Engineer: A glutamine on the target's helix meets three binder side chains at once. The target is the addiction module toxin RelE from Bacteroidales, and the binder is a nanobody, numbered sequentially along its chain.

Target: MISFKTISSFRSRLSSLLSVRRKVYVNVENEIKREFAGKPIEQIRQNNDMILLEGDLIIIKLRLPDKKQHLSRKDGYRLIYLVSKTDEIVVFLDIYPKNGPLQQLDIADAELKFLVKQFIDEAQLDILEDYLL

Starting nanobody: EVQLVESGGGVVQPGRSLRLSCAASGFTISSYWMHWVRQAPGKGLEWIGNIFLMDIPSYNPSLKSLVTISRDDSTNTLYLQMNSLRAEDTAIYYCARSGSIIHPLGGFGYWGKGTLVTVSS

Modelled complex:
Amino acid sequence: MISFKTISSFRSRLSSLLSVRRKVYVNVENEIKREFAGKPIEQIRQNNDMILLEGDLIIIKLRLPDKKQHLSRKDGYRLIYLVSKTDEIVVFLDIYPKNGPLQQLDIADAELKFLVKQFIDEAQLDILEDYLL
Amino acid sequence: EVQLVESGGGVVQPGRSLRLSCAASGFTISSYWMHWVRQAPGKGLEWIGNIFLMDIPSYNPSLKSLVTISRDDSTNTLYLQMNSLRAEDTAIYYCARSGSIIHPLGGFGYWGKGTLVTVSS
């Protein structure tokens, strides 16, 4: 069974998306659930937009649609996550929209390094939180 | 089978430097938290530090200025560089792998047999 965890940046960004007036991003969690719930680790580990590979570990930037807003995968969200096939673990690192009031065009290398460092710190402090699918 | 084999220990004079190696087999070293731990005579285990993703090390604050942890993914080998060695650095030095990528300090599932470092004039 795959364990899903989160770091603080993911949780903060998700909270910001859900708090936007007019509920622009209300479907974001449904889009995440659709992509991960009931899927085998091999499908989740597929590297269409792989950012980092170190042995069994892979960090992926995944394109998500927003079907409620009629946005394709190009225009919806980017979800950054880490996968370990051996441990059957997924760690969500960040989520950002490509459109709307909180839009972000891409993720800079420094931002990615910060997310990885946050994961390193939070794993050692034993403060990663579960994400329920 | 997972194996960890430390080497590079021996007798060294105070003030000198020493590099220890840990050859890993049965797994890819970059996929896991890898640690160095030592045990001085008559004392408990002392965590030195670890290394994981993007070659980012973490260190025991009391040892941070004296050690450097690195790895070479092409040889599947973990390293510990120790500088300005003192008599109190005499210990058996172990490399270890965490049992989990999300609980790196929650238990070490695999250990080497250790390599002895004796700092003596």

Analyst: That is the target's Gln124. All structures and outcomes here are computed, so real binding may differ.

Engineer: What does W33F/M54G/S58T do? Trp33 rests on target Ile120 and Gln124, Met54 touches Lys113 and Val116 and bonds to Glu54 through its backbone, and Ser58 hydrogen-bonds to Gln124.

Analyst: Predicted affinity falls sharply, and no reliable pose emerges. Trimming two large side chains probably uncovers the helix, though no single substitution can be blamed.

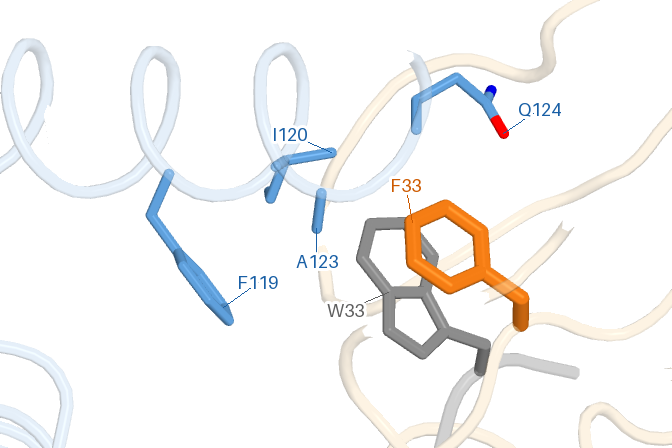
W33F is shown with the old side chain gray, the new one orange, and target Phe119, Ile120, Ala123 and Gln124 blue. Each close-up shows one of several predicted models, with close polar atoms joined by dashes; the text counts only contacts that most of the models share.

Engineer: And L53R/I102M? Leu53 lies against target Leu57, Val116 and Phe119, and Ile102 against Lys5, Ile89 and Leu128.

Analyst: This is predicted to be very harmful, leaving the binder's placement uncertain. Arginine would put a charge among hydrophobic side chains, a plausible cause.

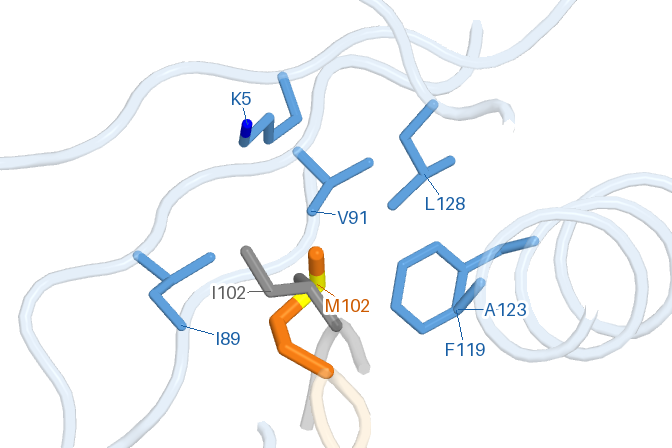
I102M is shown near target Lys5, Ile89 and Leu128.

Engineer: What about S30G/I101D? Ser30 touches target Glu54, while Ile101 touches Ser84 and bonds through its backbone to Asp87.

Analyst: Predicted binding is greatly reduced, with no dependable structure. The new aspartate may be repelled by target Asp87.

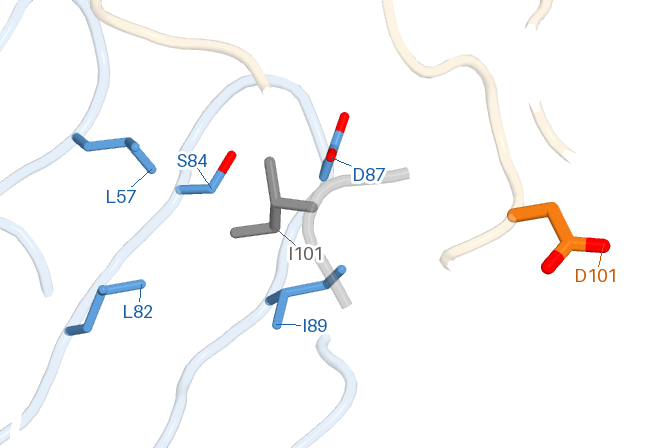
I101D is overlaid on the earlier pose near target Ser84, Asp87 and Ile89.

Engineer: S30V/M54W/I101A changes those same two positions, plus Met54 on the target helix.

Analyst: The predicted effect is strongly negative. Val30 still touches target Glu54, but Trp54 loses the backbone bond to it. Ala101 loses target Ser84, and binder Leu53 leaves target Val116 and Phe119. The bulky tryptophan may disturb its neighbour's fit.

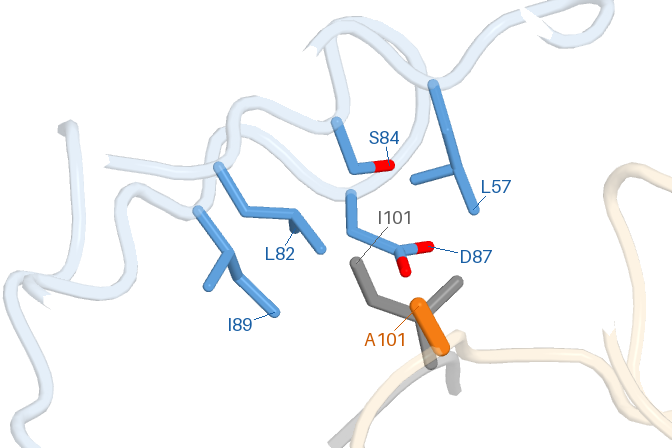
I101A is shown beside target Ser84, Asp87 and Ile89.

Engineer: How does N50G/I102E fare? Asn50 hydrogen-bonds to target Gln124, and Ile102 sits among Lys5, Ile89 and Leu128.

Analyst: It is predicted to destabilize the complex severely, and the pose is unresolved. Glycine cannot supply that side-chain bond, and glutamate probably suits the mostly hydrophobic patch poorly, despite the lysine.

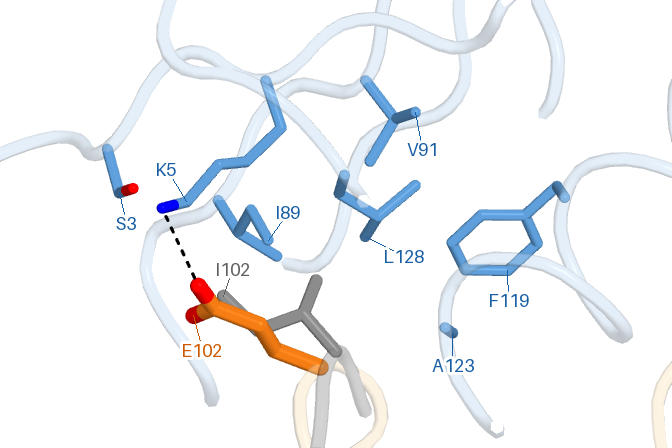
I102E is shown among target Lys5, Ile89, Val91 and Leu128.

Engineer: And F52W/L53R? Both original residues contact target Leu57 and Phe119.

Analyst: Predicted affinity falls steeply, without a trustworthy pose. Both Arg53 mutants behave this way, suggesting a cost for burying charge, although the larger ring could also crowd the site.

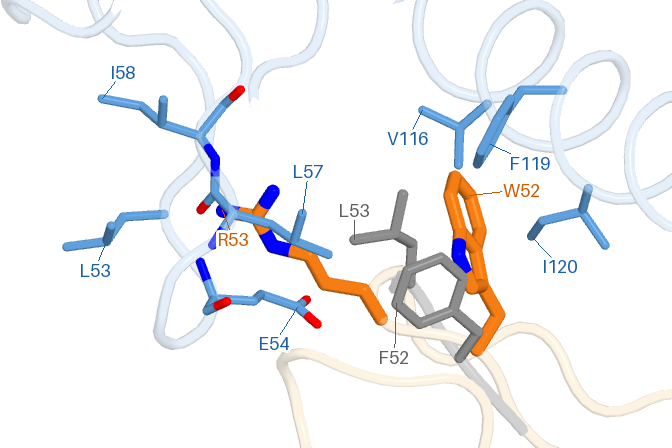
F52W/L53R is overlaid on the earlier pose near target Leu57, Val116 and Phe119.

Engineer: What of T28M/W33L/I102W? Thr28 grazes target Gly55, Trp33 covers Ile120 and Gln124, and Ile102 occupies the Ile89 patch.

Analyst: This mutant is predicted to be highly harmful, and its contacts cannot be assigned. Leucine may cover too little of the helix, and tryptophan may overfill the patch.

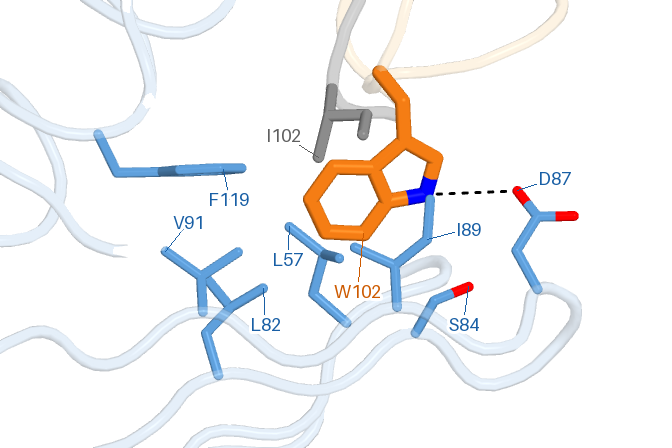
I102W is shown with target Leu57, Ile89, Val91 and Phe119.

Engineer: S58M/P104D replaces Ser58, bonded to target Gln124, and Pro104, which lies on Ala123 and Gln124.

Analyst: Predicted binding is much reduced, with no settled arrangement. Losing the hydroxyl's bond and proline's restraint on CDR3 could both contribute.

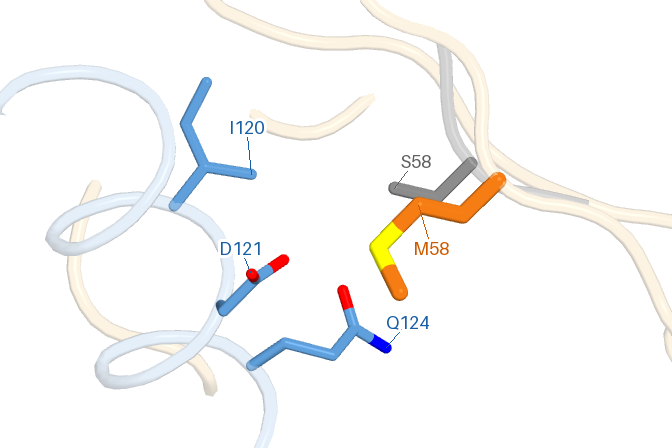
S58M is shown near target Ile120, Asp121 and Gln124.

Engineer: How about Y32R/L53I/S100T? Tyr32 skims target Thr86 and Asp87, Leu53 contacts Leu57, Val116 and Phe119, and Ser100 just reaches Asp87.

Analyst: Predicted affinity rises, making this the best design so far, and all three substitutions carry forward. Arg32 forms salt bridges with target Asp56 and Asp87, Ile53 loses Phe119, and Thr100 stays marginal. Binder Ser30 gains a hydrogen bond to target Glu54, while binder Ser31 loses its bonds to the target backbone and Arg71 its salt bridge. Matching the acidic pair is the likeliest benefit, though it is not isolated.

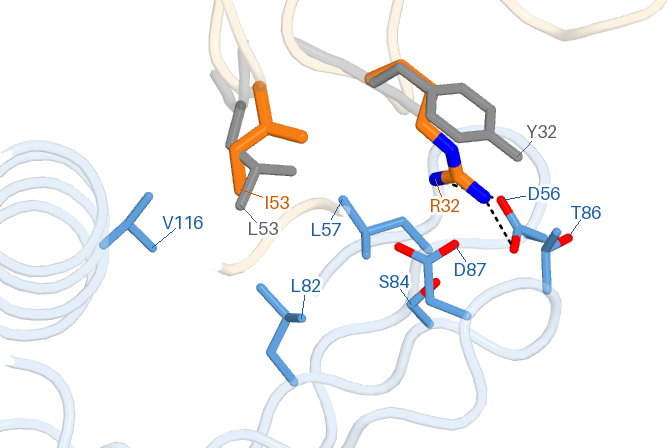
Y32R and L53I are shown with target Asp56, Leu57, Asp87 and Val116.

Engineer: From there, what does I53L/I102V do? Ile53 touches target Leu57 and Val116, and Ile102 touches Lys5, Ile89 and Leu128.

Analyst: It is predicted to stabilize the complex, so both substitutions join the best design so far. The restored Leu53 adds target Glu54 and Ile120, Val102 keeps the same partners, and binder Met54 gains target Lys117 and Ile120. Leucine's shape may seat CDR2 better, but the smaller valine could also help.

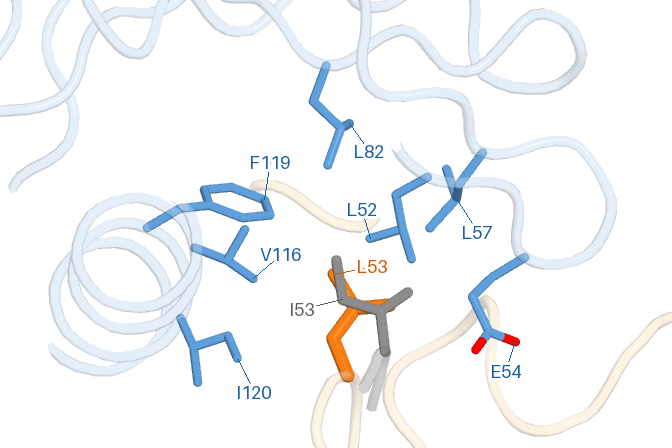
I53L is shown among target Glu54, Leu57, Val116 and Ile120.

Engineer: And R32N/I101S/H103R? Arg32 bridges the target's acidic pair, Ile101 meets target Phe119 and Asp87, and His103 hydrogen-bonds to Asp126.

Analyst: The predicted effect is heavily negative, and the pose shifts. Asn32 has no steady partner, and Ser101 keeps its backbone bond but loses target Phe119. These losses apparently outweigh Arg103's new salt bridge to target Asp126.

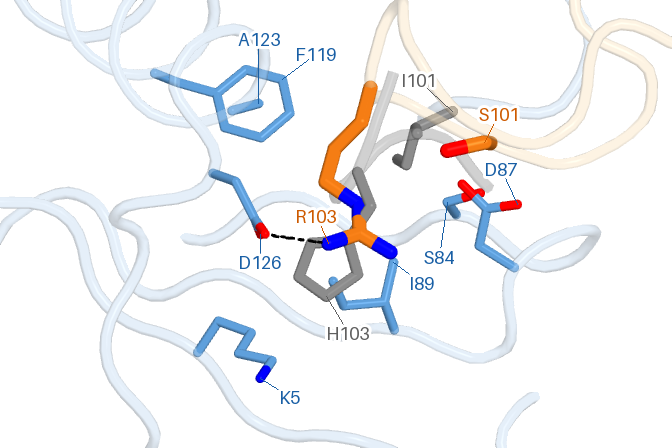
I101S and H103R are shown with target Asp87, Phe119 and Asp126.

Engineer: What about W33Y/T100S/V102I? Trp33 covers target Ile120 and Gln124, Thr100 brushes Asp87 and Ile89, and Val102 sits in the Ile89 patch.

Analyst: Predicted binding is essentially unchanged, and nothing carries forward. Tyr33 keeps target Ile120, Ser100 has no lasting contact, and Ile102 trades Lys5 for Phe119. Similar side chains seem acceptable here, even though binder Arg32 loses its bridge to target Asp87.

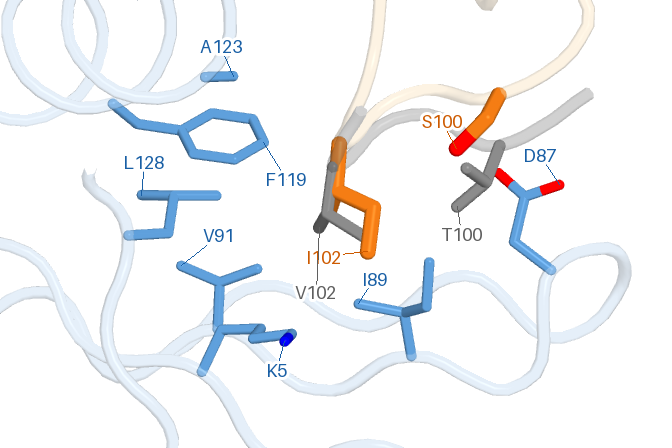
T100S and V102I are shown near target Asp87, Ile89, Phe119 and Leu128.

Engineer: S30A/M54L/H103R alters Ser30, bonded to target Glu54, Met54, lying along the helix, and His103, bonded to target Asp126.

Analyst: It is predicted to be harmless but no gain, so it is not kept. Ala30 touches target Glu54, Leu54 retains methionine's partners, and Arg103 forms a salt bridge with Asp126. Each replacement seems to do a comparable job.

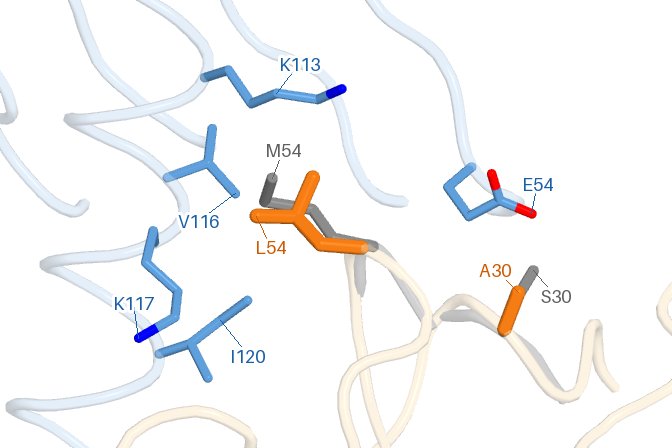
S30A and M54L are shown with target Glu54, Lys113, Val116, Lys117 and Ile120.

Engineer: How does R32K/V102L/H103Y compare? The original residues meet the target's acidic pair, Ile89 patch and Asp126, respectively.

Analyst: Predicted affinity falls. Lys32 bridges only target Asp56, Leu102 loses Leu128, and Tyr103 touches Asp126 without a hydrogen bond. Losing the Asp87 bridge is tolerated in another mutant, so the cost may be cumulative.

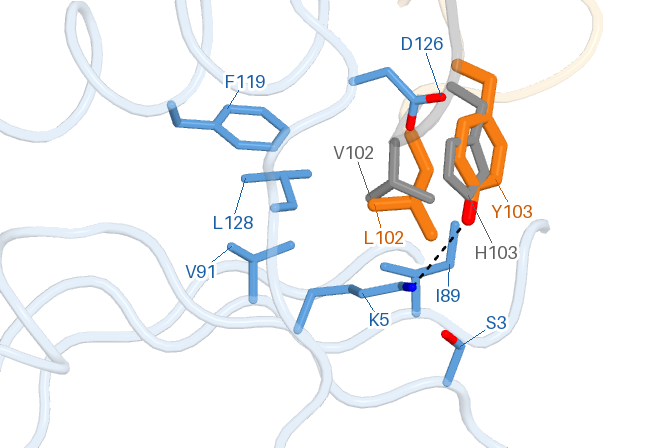
V102L and H103Y are shown near target Lys5, Ile89, Asp126 and Leu128.

Engineer: And S31R/V102I/P104G? Ser31 rests on target Glu54 and Leu57, Val102 on the Ile89 patch, and Pro104 on Ala123.

Analyst: This is predicted to destabilize the complex greatly. Arg31 touches target Asp56 instead, Ile102 keeps valine's partners, and Gly104 bonds backbone to backbone with Ala123. Since Ile102 is tolerated elsewhere, arginine's bulk or glycine's flexibility is the likelier cause.

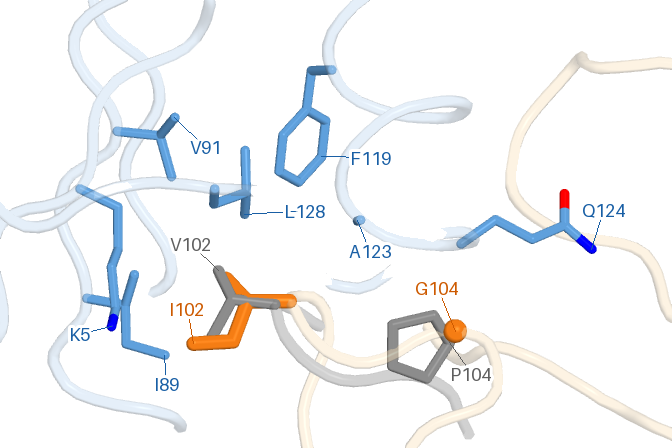
V102I and P104G are shown with target Ile89, Ala123, Gln124 and Leu128.

Engineer: What does R32Y/M54L/D55S do? Arg32 pairs with target Asp56 and Asp87, Met54 lines the helix, and binder Asp55 has no steady partner.

Analyst: Predicted binding is sharply reduced. Tyr32 only grazes target Thr86, Leu54 keeps just Val116, and Ser55 remains unengaged. Leu54 is acceptable in another mutant, so the lost salt bridges are the leading suspect, though D55S may matter indirectly.

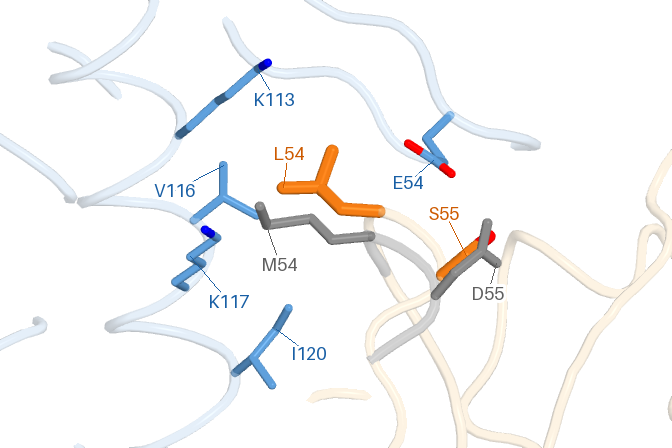
M54L and D55S are shown near target Lys113, Val116, Lys117 and Ile120.

Engineer: What of N50H/F52L? Asn50 bonds to target Gln124, and Phe52 presses against Leu57 and Phe119.

Analyst: The pair is predicted to be very harmful. His50 still bonds to target Gln124, Leu52 keeps only Leu57, and CDR1 loses its contacts with target Gly55 and Leu57. The altered side-chain shapes may unsettle the wider fit.

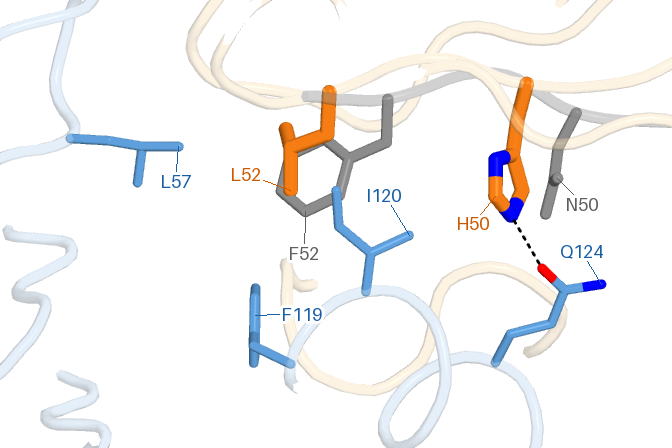
N50H/F52L is shown with target Leu57, Phe119, Ile120 and Gln124.

Engineer: And R32K/I56Q/P104Q? Arg32 bridges the target's acidic pair, Ile56 touches target Lys117, and Pro104 touches Ala123.

Analyst: The predicted effect is strongly negative, with no credible pose to inspect. Lysine's shorter reach, a more polar position 56 and a looser CDR3 may all contribute.

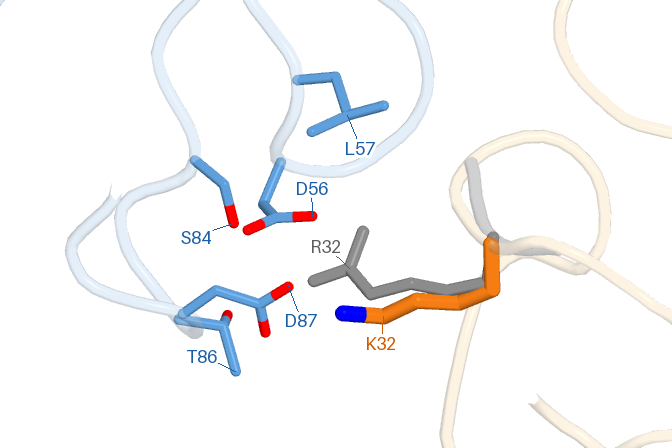
R32K is overlaid on the earlier pose near target Asp56, Thr86 and Asp87.

Engineer: Which design is best overall?

Analyst: The one carrying Y32R/S100T/I102V, with a confidently modelled interface and predicted binding far improved over the start: EVQLVESGGGVVQPGRSLRLSCAASGFTISSRWMHWVRQAPGKGLEWIGNIFLMDIPSYNPSLKSLVTISRDDSTNTLYLQMNSLRAEDTAIYYCARSGTIVHPLGGFGYWGKGTLVTVSS

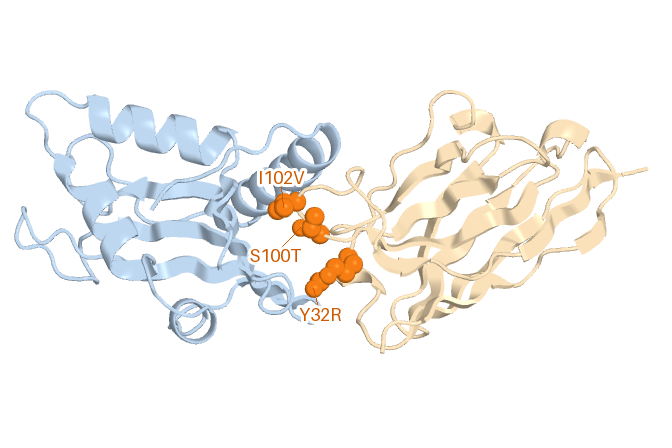
The final complex shows the target in pale blue, the binder in pale orange, and side chains that differ from the start as orange spheres.

Engineer: What does this target want from a binder?

Analyst: The predictions favor arginine at binder position 32, facing target Asp56 and Asp87, beside a hydrophobic core. There, aromatic residues at 33 and 52, leucine at 53 and methionine or leucine at 54 cover target Leu57 and the helix face of Val116, Phe119 and Ile120. In CDR3 they favor Ile101, valine or isoleucine at 102, and Pro104. Around the edge, binder Asn50 and Ser58 hydrogen-bond to target Gln124, and histidine or arginine at 103 pairs with target Asp126.

They disfavor charges at binder positions 53, 101 and 102, tryptophan at 52, 54 or 102, and replacing Arg32 or Pro104. Every mutant combines substitutions, so each of these preferences remains an inference.